# Substitutions in an antibody Fv designed against ThiS

The target is the bacterial thiamine biosynthesis protein ThiS: MISVRINGEQKTIEQSNVAELIEALGYAPDKVAVECNMVILGRNLWSGTTLRDGDILEIIGFVGGG

The starting antibody Fv has these heavy and light variable domains: VH: QVQLVQSGAEVKKPGSSVKVSCRASGGRFYLYVISWVRQAPGQGLEWMGGILQVFDTIHYAQKFQGRVTITADASTSTAYMELSSLRSEDTAVYYCARDGDYTNTRIVRFGQSFAYWGQGTLVTVSS VL: AIRMTQSPSSVSASVGDRVTITCRASQSISSYLAWYQQKPGKAPKLLIYSASKLASGVPSRFSGSGSGTDFTLTISSLQPEDFATYYCQQYYGNVNTFGPGTKVDIK

Numbering runs sequentially along each chain. Binder residues are marked heavy or light, and unmarked residues are the target's. All structures here are computer models, and all binding effects are predicted from them rather than measured.

The site centers on a target strand carrying Glu58, Ile60, Gly61 and Phe62, which continues into a tail from Val63 to Gly66. Heavy CDR-H3 pairs its backbone with Gly61 and Val63. CDR-H2 covers Ala33, Ile60 and Phe62, while in CDR-H1 heavy Arg28 and heavy Tyr30 engage the acidic Glu35. Light Asn94 reaches Gly65. The starting design serves as the current lead until a mutant surpasses it.

## Heavy Y30D + V108D

For the mutant carrying heavy Y30D + V108D, predicted association is disfavored relative to the current lead. It cannot be placed reliably on the target, so explanations are inferences. Heavy Tyr30 hydrogen-bonds to Glu35, which an aspartate would tend to repel. Heavy Val108 pairs with Gly61 and Val63, and aspartate is a poor strand former.

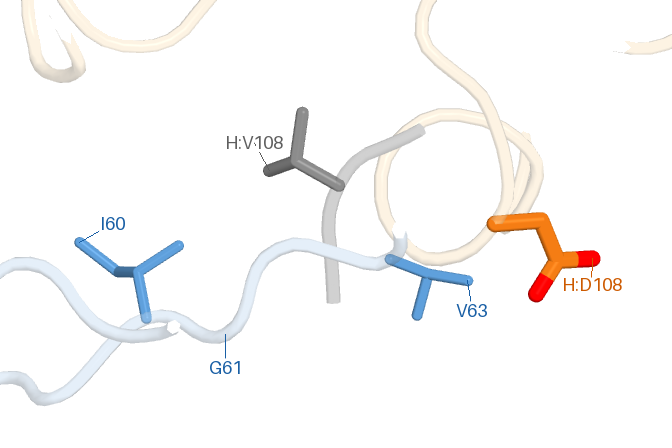
Heavy V108D is overlaid on the earlier pose near Ile60, Gly61 and Val63, with the old side chain gray, the new one orange and target residues blue. Each close-up shows one of several predicted models, with close polar atoms joined by dashes; the description keeps to bonds found in a majority of the models.

## Heavy T57A + light K53S

With heavy T57A + light K53S, the complex is predicted to form more readily. Heavy Thr57 only grazes Phe62, whereas alanine packs against it, perhaps because a small nonpolar group fits the ring better. Light position 53 has no stable contact either way. Heavy Asn104 and heavy Thr105 pick up Asn7 and Tyr27, respectively, while heavy Arg106 releases Asn7. Both substitutions enter the current lead, their separate contributions unknown.

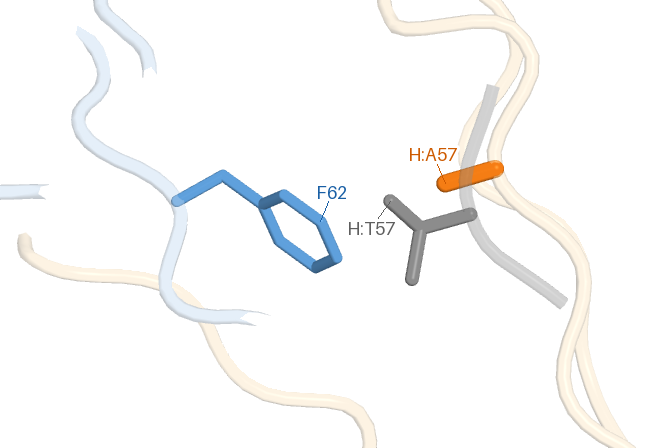
Heavy T57A is shown beside Phe62, with the old binder overlaid on the new pose.

## Heavy L31I + D99S

In terms of predicted binding, heavy L31I + D99S is a step backward. Heavy Leu31 rests against Glu58, but isoleucine, which branches nearer the backbone, meets Ile60 instead. Its neighbor heavy Tyr30 loses the hydrogen bond to Glu35, a possible cost. Heavy position 99 stays out of regular contact.

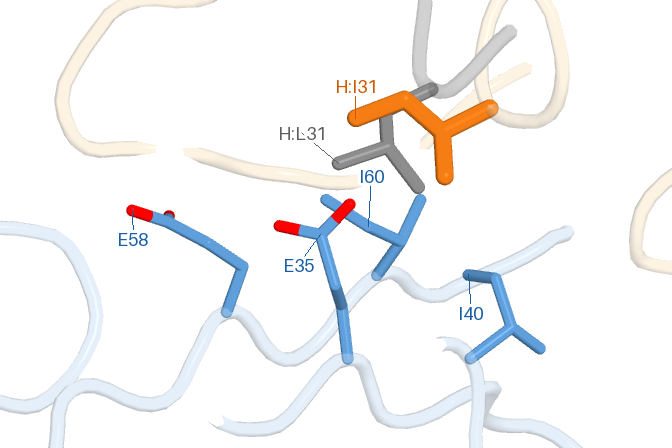
Heavy L31I is shown with Glu35, Ile40, Glu58 and Ile60.

## Heavy T105D + light N94D

Heavy T105D + light N94D destabilizes the modelled complex. Light Asp94 turns a glancing contact with the tail into packing on Gly64 and a hydrogen bond to the Gly65 backbone. Heavy Asp105, however, gives up threonine's packing on Tyr27, and that loss may outweigh the gain.

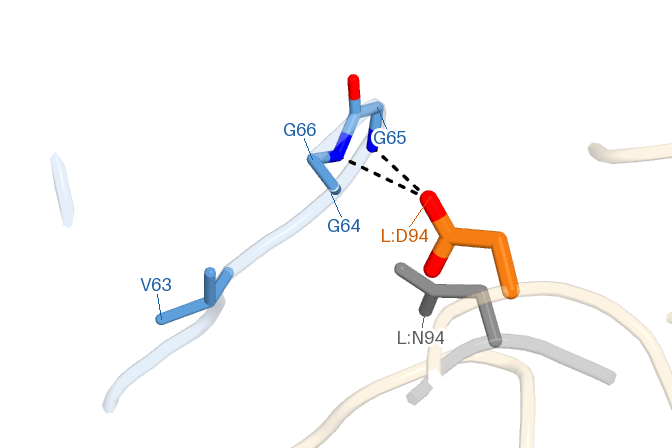
Light N94D is shown beside Val63, Gly64, Gly65 and Gly66.

## Heavy N104P + light N94D + V95S

For heavy N104P + light N94D + V95S, predicted association is favored over the current lead. Heavy Pro104 keeps the backbone hydrogen bond to Asn7 and adds packing on Lys11; its ring may also steady the loop. Light Asp94 makes the same tail contacts as in the previous mutant, which shifts suspicion for that result toward heavy T105D. Light position 95 has no lasting contact. All three substitutions join the current lead.

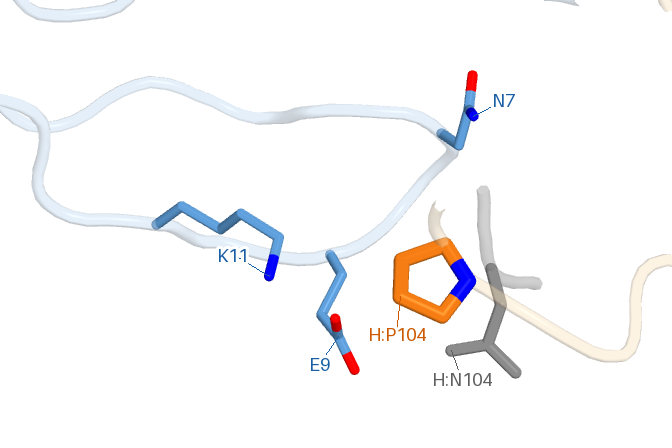
Heavy N104P is shown with Asn7, Glu9 and Lys11.

## Heavy L52E + T105A

With heavy L52E + T105A, the complex is expected to form much less readily, and no dependable pose emerges. Heavy Leu52 lies against Ile60 and Phe62, a nonpolar surface that would offer a buried glutamate little compensation for losing water. Alanine also trims the heavy Thr105 side chain that meets Tyr27.

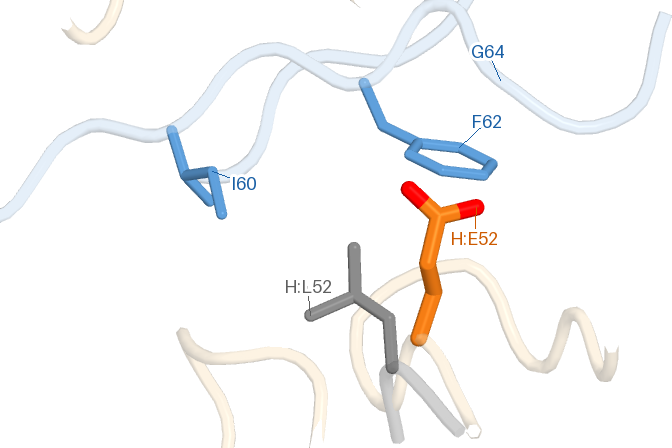
Heavy L52E is overlaid on the earlier pose near Ile60, Phe62 and Gly64.

## Heavy R28Y + F55L

Heavy R28Y + F55L is a large step backward in predicted binding. The pose is uncertain, leaving only the old contacts as evidence. Tyrosine cannot reproduce the salt bridge from heavy Arg28 to Glu35. Leucine probably covers less of the broad patch beneath heavy Phe55, which spans Lys31, Val32, Ala33, Ile60 and Phe62.

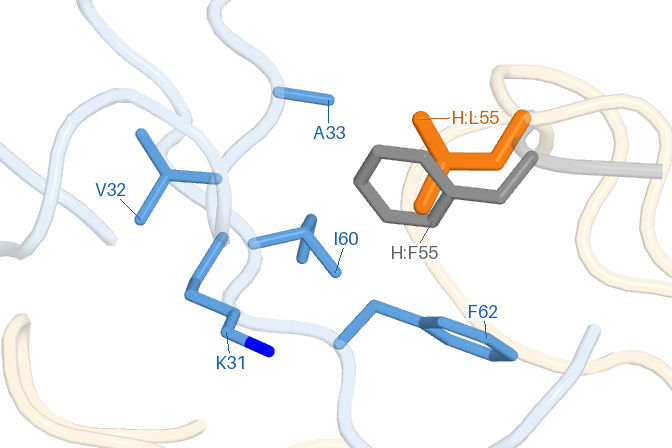
Heavy F55L is shown with Lys31, Val32, Ala33, Ile60 and Phe62.

## Heavy L31Y + light D94S

Heavy L31Y + light D94S is predicted to destabilize the complex. Heavy Tyr31 leaves Glu58 and hydrogen-bonds to Glu35, but heavy Tyr30 loses its own bond there, so the new contact looks like an exchange. The shorter light Ser94 merely brushes Gly65, surrendering aspartate's hold on the tail.

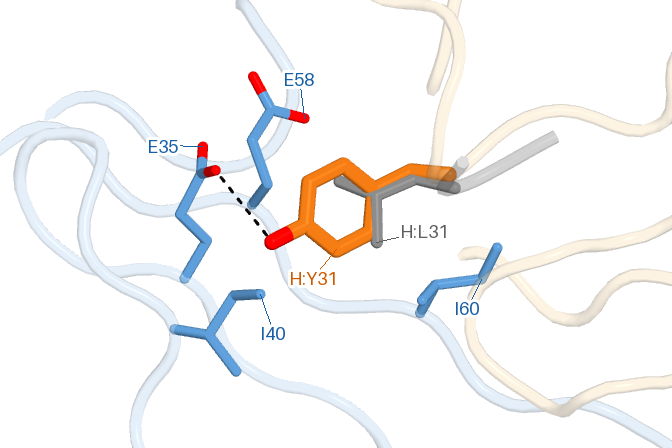
Heavy L31Y is shown with Glu35, Ile40, Glu58 and Ile60.

## Heavy Y30K + L31V

For heavy Y30K + L31V, predicted association is strongly disfavored. Lysine might seem a natural partner for Glu35, yet heavy Lys30 settles on nothing, forfeiting both tyrosine's hydrogen bond and its packing on Ile40. Heavy Val31 keeps Glu58 and adds Ile60, while heavy Leu52 loses Ile60. Opposite charge alone apparently cannot replace a well-placed ring.

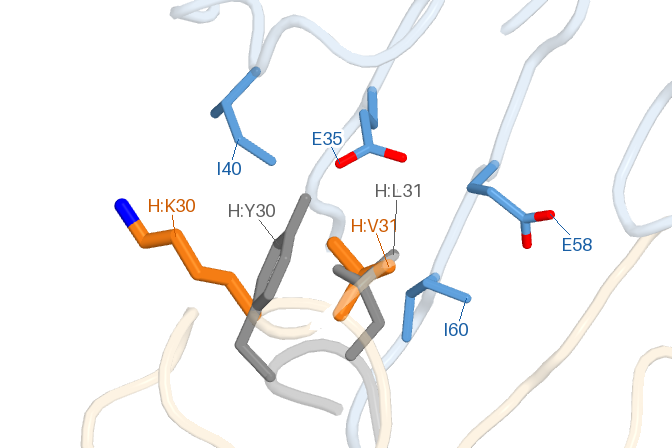
Heavy L31V and Y30K are shown with Glu35, Ile40, Glu58 and Ile60.

## Heavy Y30W + F55L + R106E

With heavy Y30W + F55L + R106E, the complex is predicted to form far less readily. The model finds no convincing arrangement, and any of the three could be responsible. Tryptophan lacks the hydroxyl that heavy Tyr30 offers Glu35, and leucine again removes the heavy Phe55 ring. Glutamate reverses the charge of heavy Arg106, which packs on Asn7 and Ile60 near the acidic Glu58.

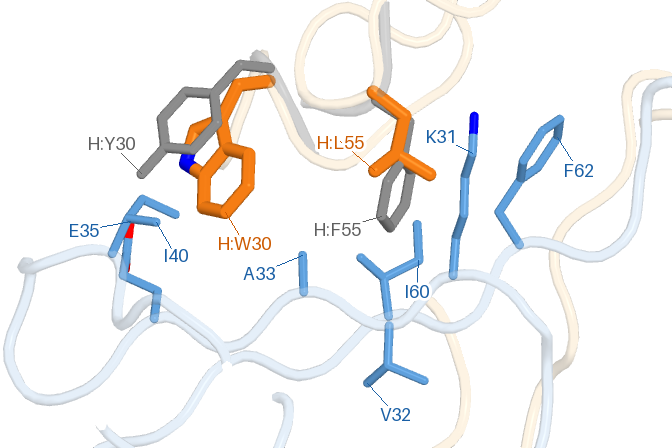
Heavy F55L and Y30W are overlaid on the earlier pose near Ala33, Glu35, Ile40 and Phe62.

## Heavy R28T + V54T

In predicted binding, heavy R28T + V54T falls behind the current lead. Threonine has neither the charge for heavy Arg28's salt bridge nor its reach across Glu35, Met38 and Glu58. Heavy Thr54 resembles valine in shape but swaps a methyl for a hydroxyl, and its contact with the nonpolar Ala33 fades.

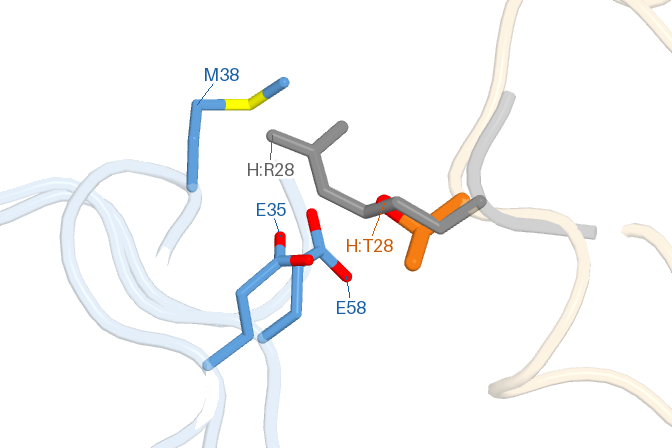
Heavy R28T is shown with Glu35, Met38 and Glu58.

## Heavy V54Y + T105S + I107L

Heavy V54Y + T105S + I107L destabilizes the computed complex. Heavy Tyr54 retains Ala33 and adds a hydrogen bond to the Leu41 backbone. However, heavy Ser105 loses Tyr27, and heavy Leu107 keeps Val63 but drops Tyr27 and Pro29. Both positions lose a beta-branched side chain, a shape that may suit this surface. The bond from heavy Tyr30 to Glu35 also disappears.

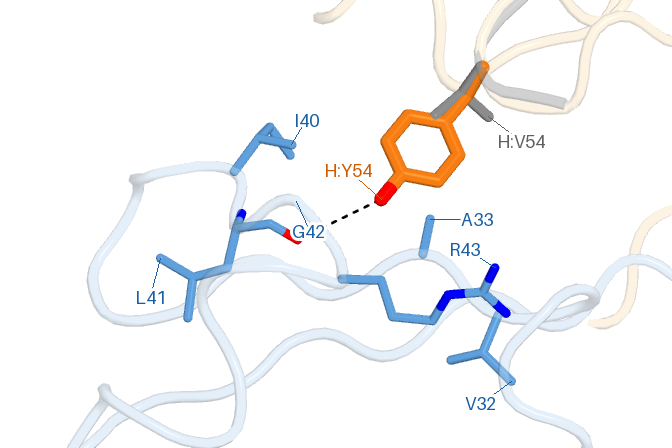
Heavy V54Y is shown near Ala33, Ile40 and Leu41, with the old binder overlaid on the new pose.

## Heavy T103G + light A55Q

For heavy T103G + light A55Q, predicted association is favored over the current lead. Heavy Thr103 has no consistent contact, whereas glycine hydrogen-bonds to Asn7 through its backbone, and heavy Pro104 gains Ile6 and Leu25. Glycine's conformational freedom may let the loop settle closer. Light position 55 remains uninvolved in steady contacts, though an indirect effect is possible. Both substitutions pass into the current lead.

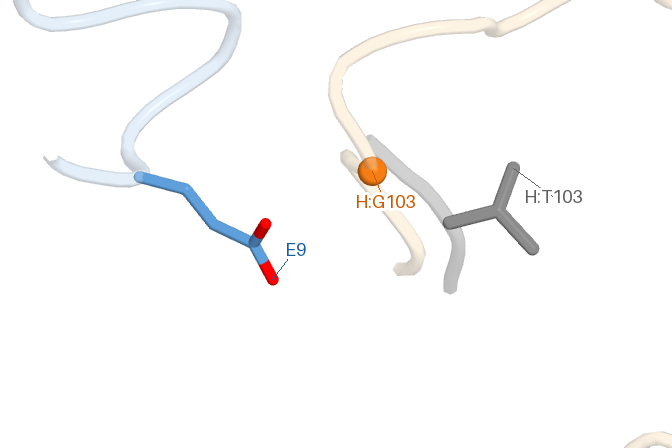
Heavy T103G is shown near Glu9.

## Heavy T105D + light N96P

With heavy T105D + light N96P, the complex is expected to form much less readily. In the current lead, heavy Thr105 hydrogen-bonds to the Leu25 backbone and packs on Leu25 and Tyr27. Aspartate, with no hydroxyl or methyl, does neither, and heavy Pro104 loses Ile6 and Lys11. Light position 96 shows no regular contact, although proline could distort its loop.

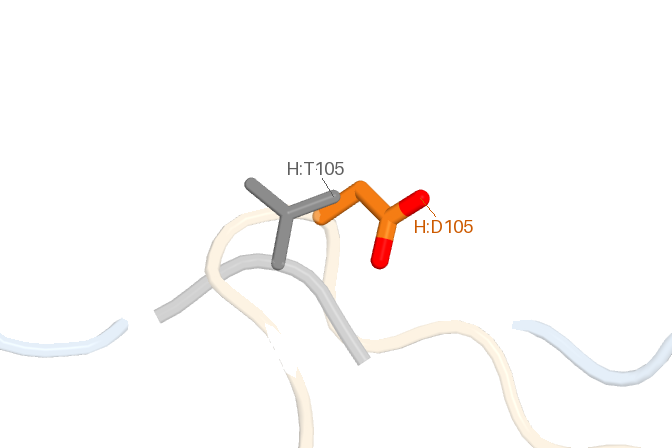
Heavy T105D is shown with the old binder overlaid on the new pose and no target residue close enough to draw.

## Heavy L52V + light Y91D

Heavy L52V + light Y91D is a major setback for predicted binding. The shorter heavy Val52 keeps Phe62 but no longer reaches Ile60. Heavy Pro104 also loses Ile6 and Leu25, and heavy Thr105 loses its bond to Leu25. Light position 91 has no stable target contact, so the contacts do not reveal its share.

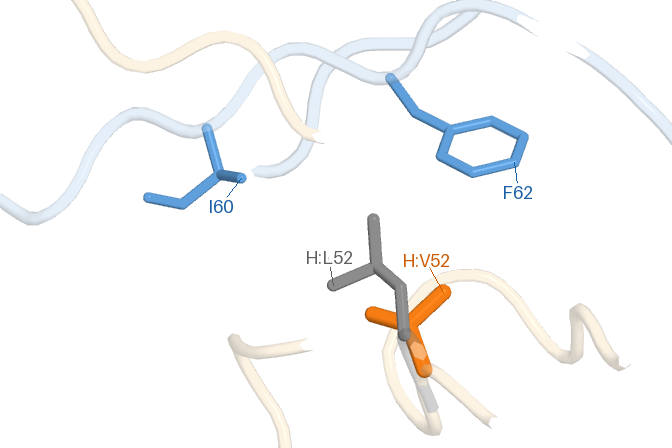
Heavy L52V is shown with Ile60 and Phe62.

## Heavy G103N + R109K + A115E

Heavy G103N + R109K + A115E is predicted to destabilize the complex. Heavy Lys109 preserves arginine's packing on Val63 and Gly64, and heavy position 115 makes no persistent contact. Heavy Asn103 loses the bond to Asn7, and heavy Pro104 comes away from Ile6, Lys11 and Leu25, consistent with glycine helping to seat the loop.

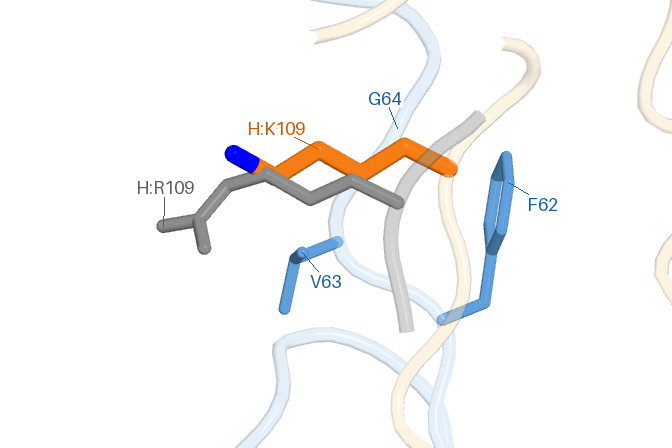
Heavy R109K is shown with Phe62, Val63 and Gly64.

## Heavy L52V + R106L + V108I

For heavy L52V + R106L + V108I, predicted association is strongly disfavored. Backbone pairing with Gly61 and Val63 survives, and heavy Ile108 adds Phe62. Yet heavy Val52 again misses Ile60, heavy Leu106 trades Tyr27 and Ile60 for Asn7, and heavy Pro104 loses Ile6 and Leu25. Strand pairing alone seems insufficient.

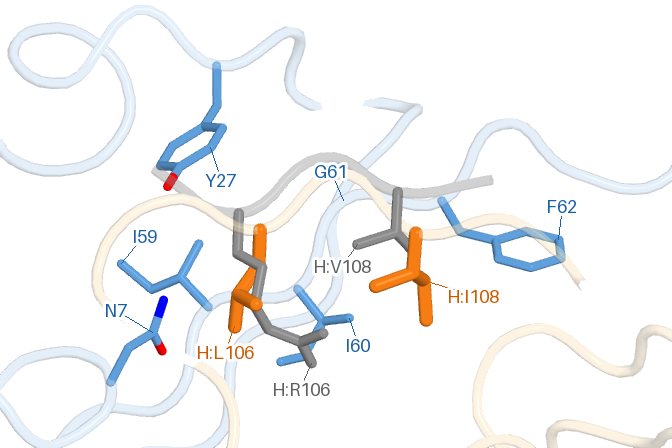
Heavy V108I and R106L are shown with Asn7, Tyr27, Ile60, Gly61 and Phe62.

## Heavy T105D + F114L

With heavy T105D + F114L, the complex is predicted to form far less readily. Heavy Asp105 again abandons Leu25 and Tyr27, while heavy Pro104 loses Leu25 and heavy Ile107 loses Pro29. Heavy position 114 has no lasting target contact. Heavy T105D is never tested alone, but setbacks with three different partners suggest that aspartate fits poorly here.

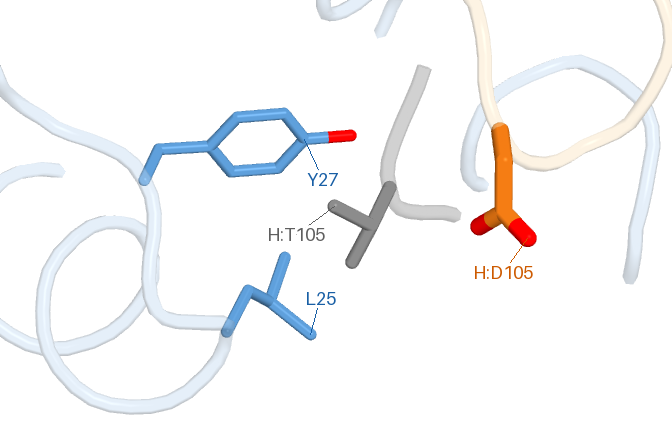
Heavy T105D is shown with Leu25 and Tyr27.

## The resulting design

The best design overall carries heavy T57A + T103G + N104P and light K53S + A55Q + N94D + V95S: VH: QVQLVQSGAEVKKPGSSVKVSCRASGGRFYLYVISWVRQAPGQGLEWMGGILQVFDAIHYAQKFQGRVTITADASTSTAYMELSSLRSEDTAVYYCARDGDYGPTRIVRFGQSFAYWGQGTLVTVSS VL: AIRMTQSPSSVSASVGDRVTITCRASQSISSYLAWYQQKPGKAPKLLIYSASSLQSGVPSRFSGSGSGTDFTLTISSLQPEDFATYYCQQYYGDSNTFGPGTKVDIK

Its predicted binding is far better than that of the starting design, although the modelled interface is only moderately certain.

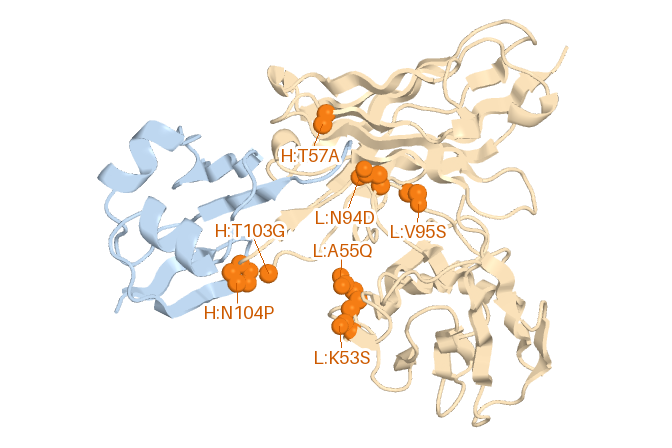
The whole final complex is shown with the target pale blue, the binder pale orange and the side chains that differ from the start as orange spheres.

## What ThiS wants from a binder

Because the substitutions come in groups, single-position preferences are inferences. The predictions favor a CDR-H3 that pairs with Gly61 and Val63 through heavy Arg106 and heavy Val108, while also fitting the surface around Asn7, Leu25 and Tyr27. That fit appears to need glycine at heavy 103, proline at heavy 104, threonine's hydroxyl and methyl at heavy 105, and isoleucine at heavy 107.

Over Ala33, Ile60 and Phe62, the models favor nonpolar side chains of matching size: heavy Leu52, Val54, Phe55 and Ala57. Around Glu35 and Glu58, they favor the long, positive heavy Arg28 and the hydrogen-bonding ring of heavy Tyr30, with heavy Leu31 alongside. Light Asp94 suits the glycine tail.

The predictions argue against acidic residues at heavy 30, 52, 105, 106 and 108, against shortening heavy Leu52 or heavy Phe55, and against gaining a new contact at the expense of established ones nearby.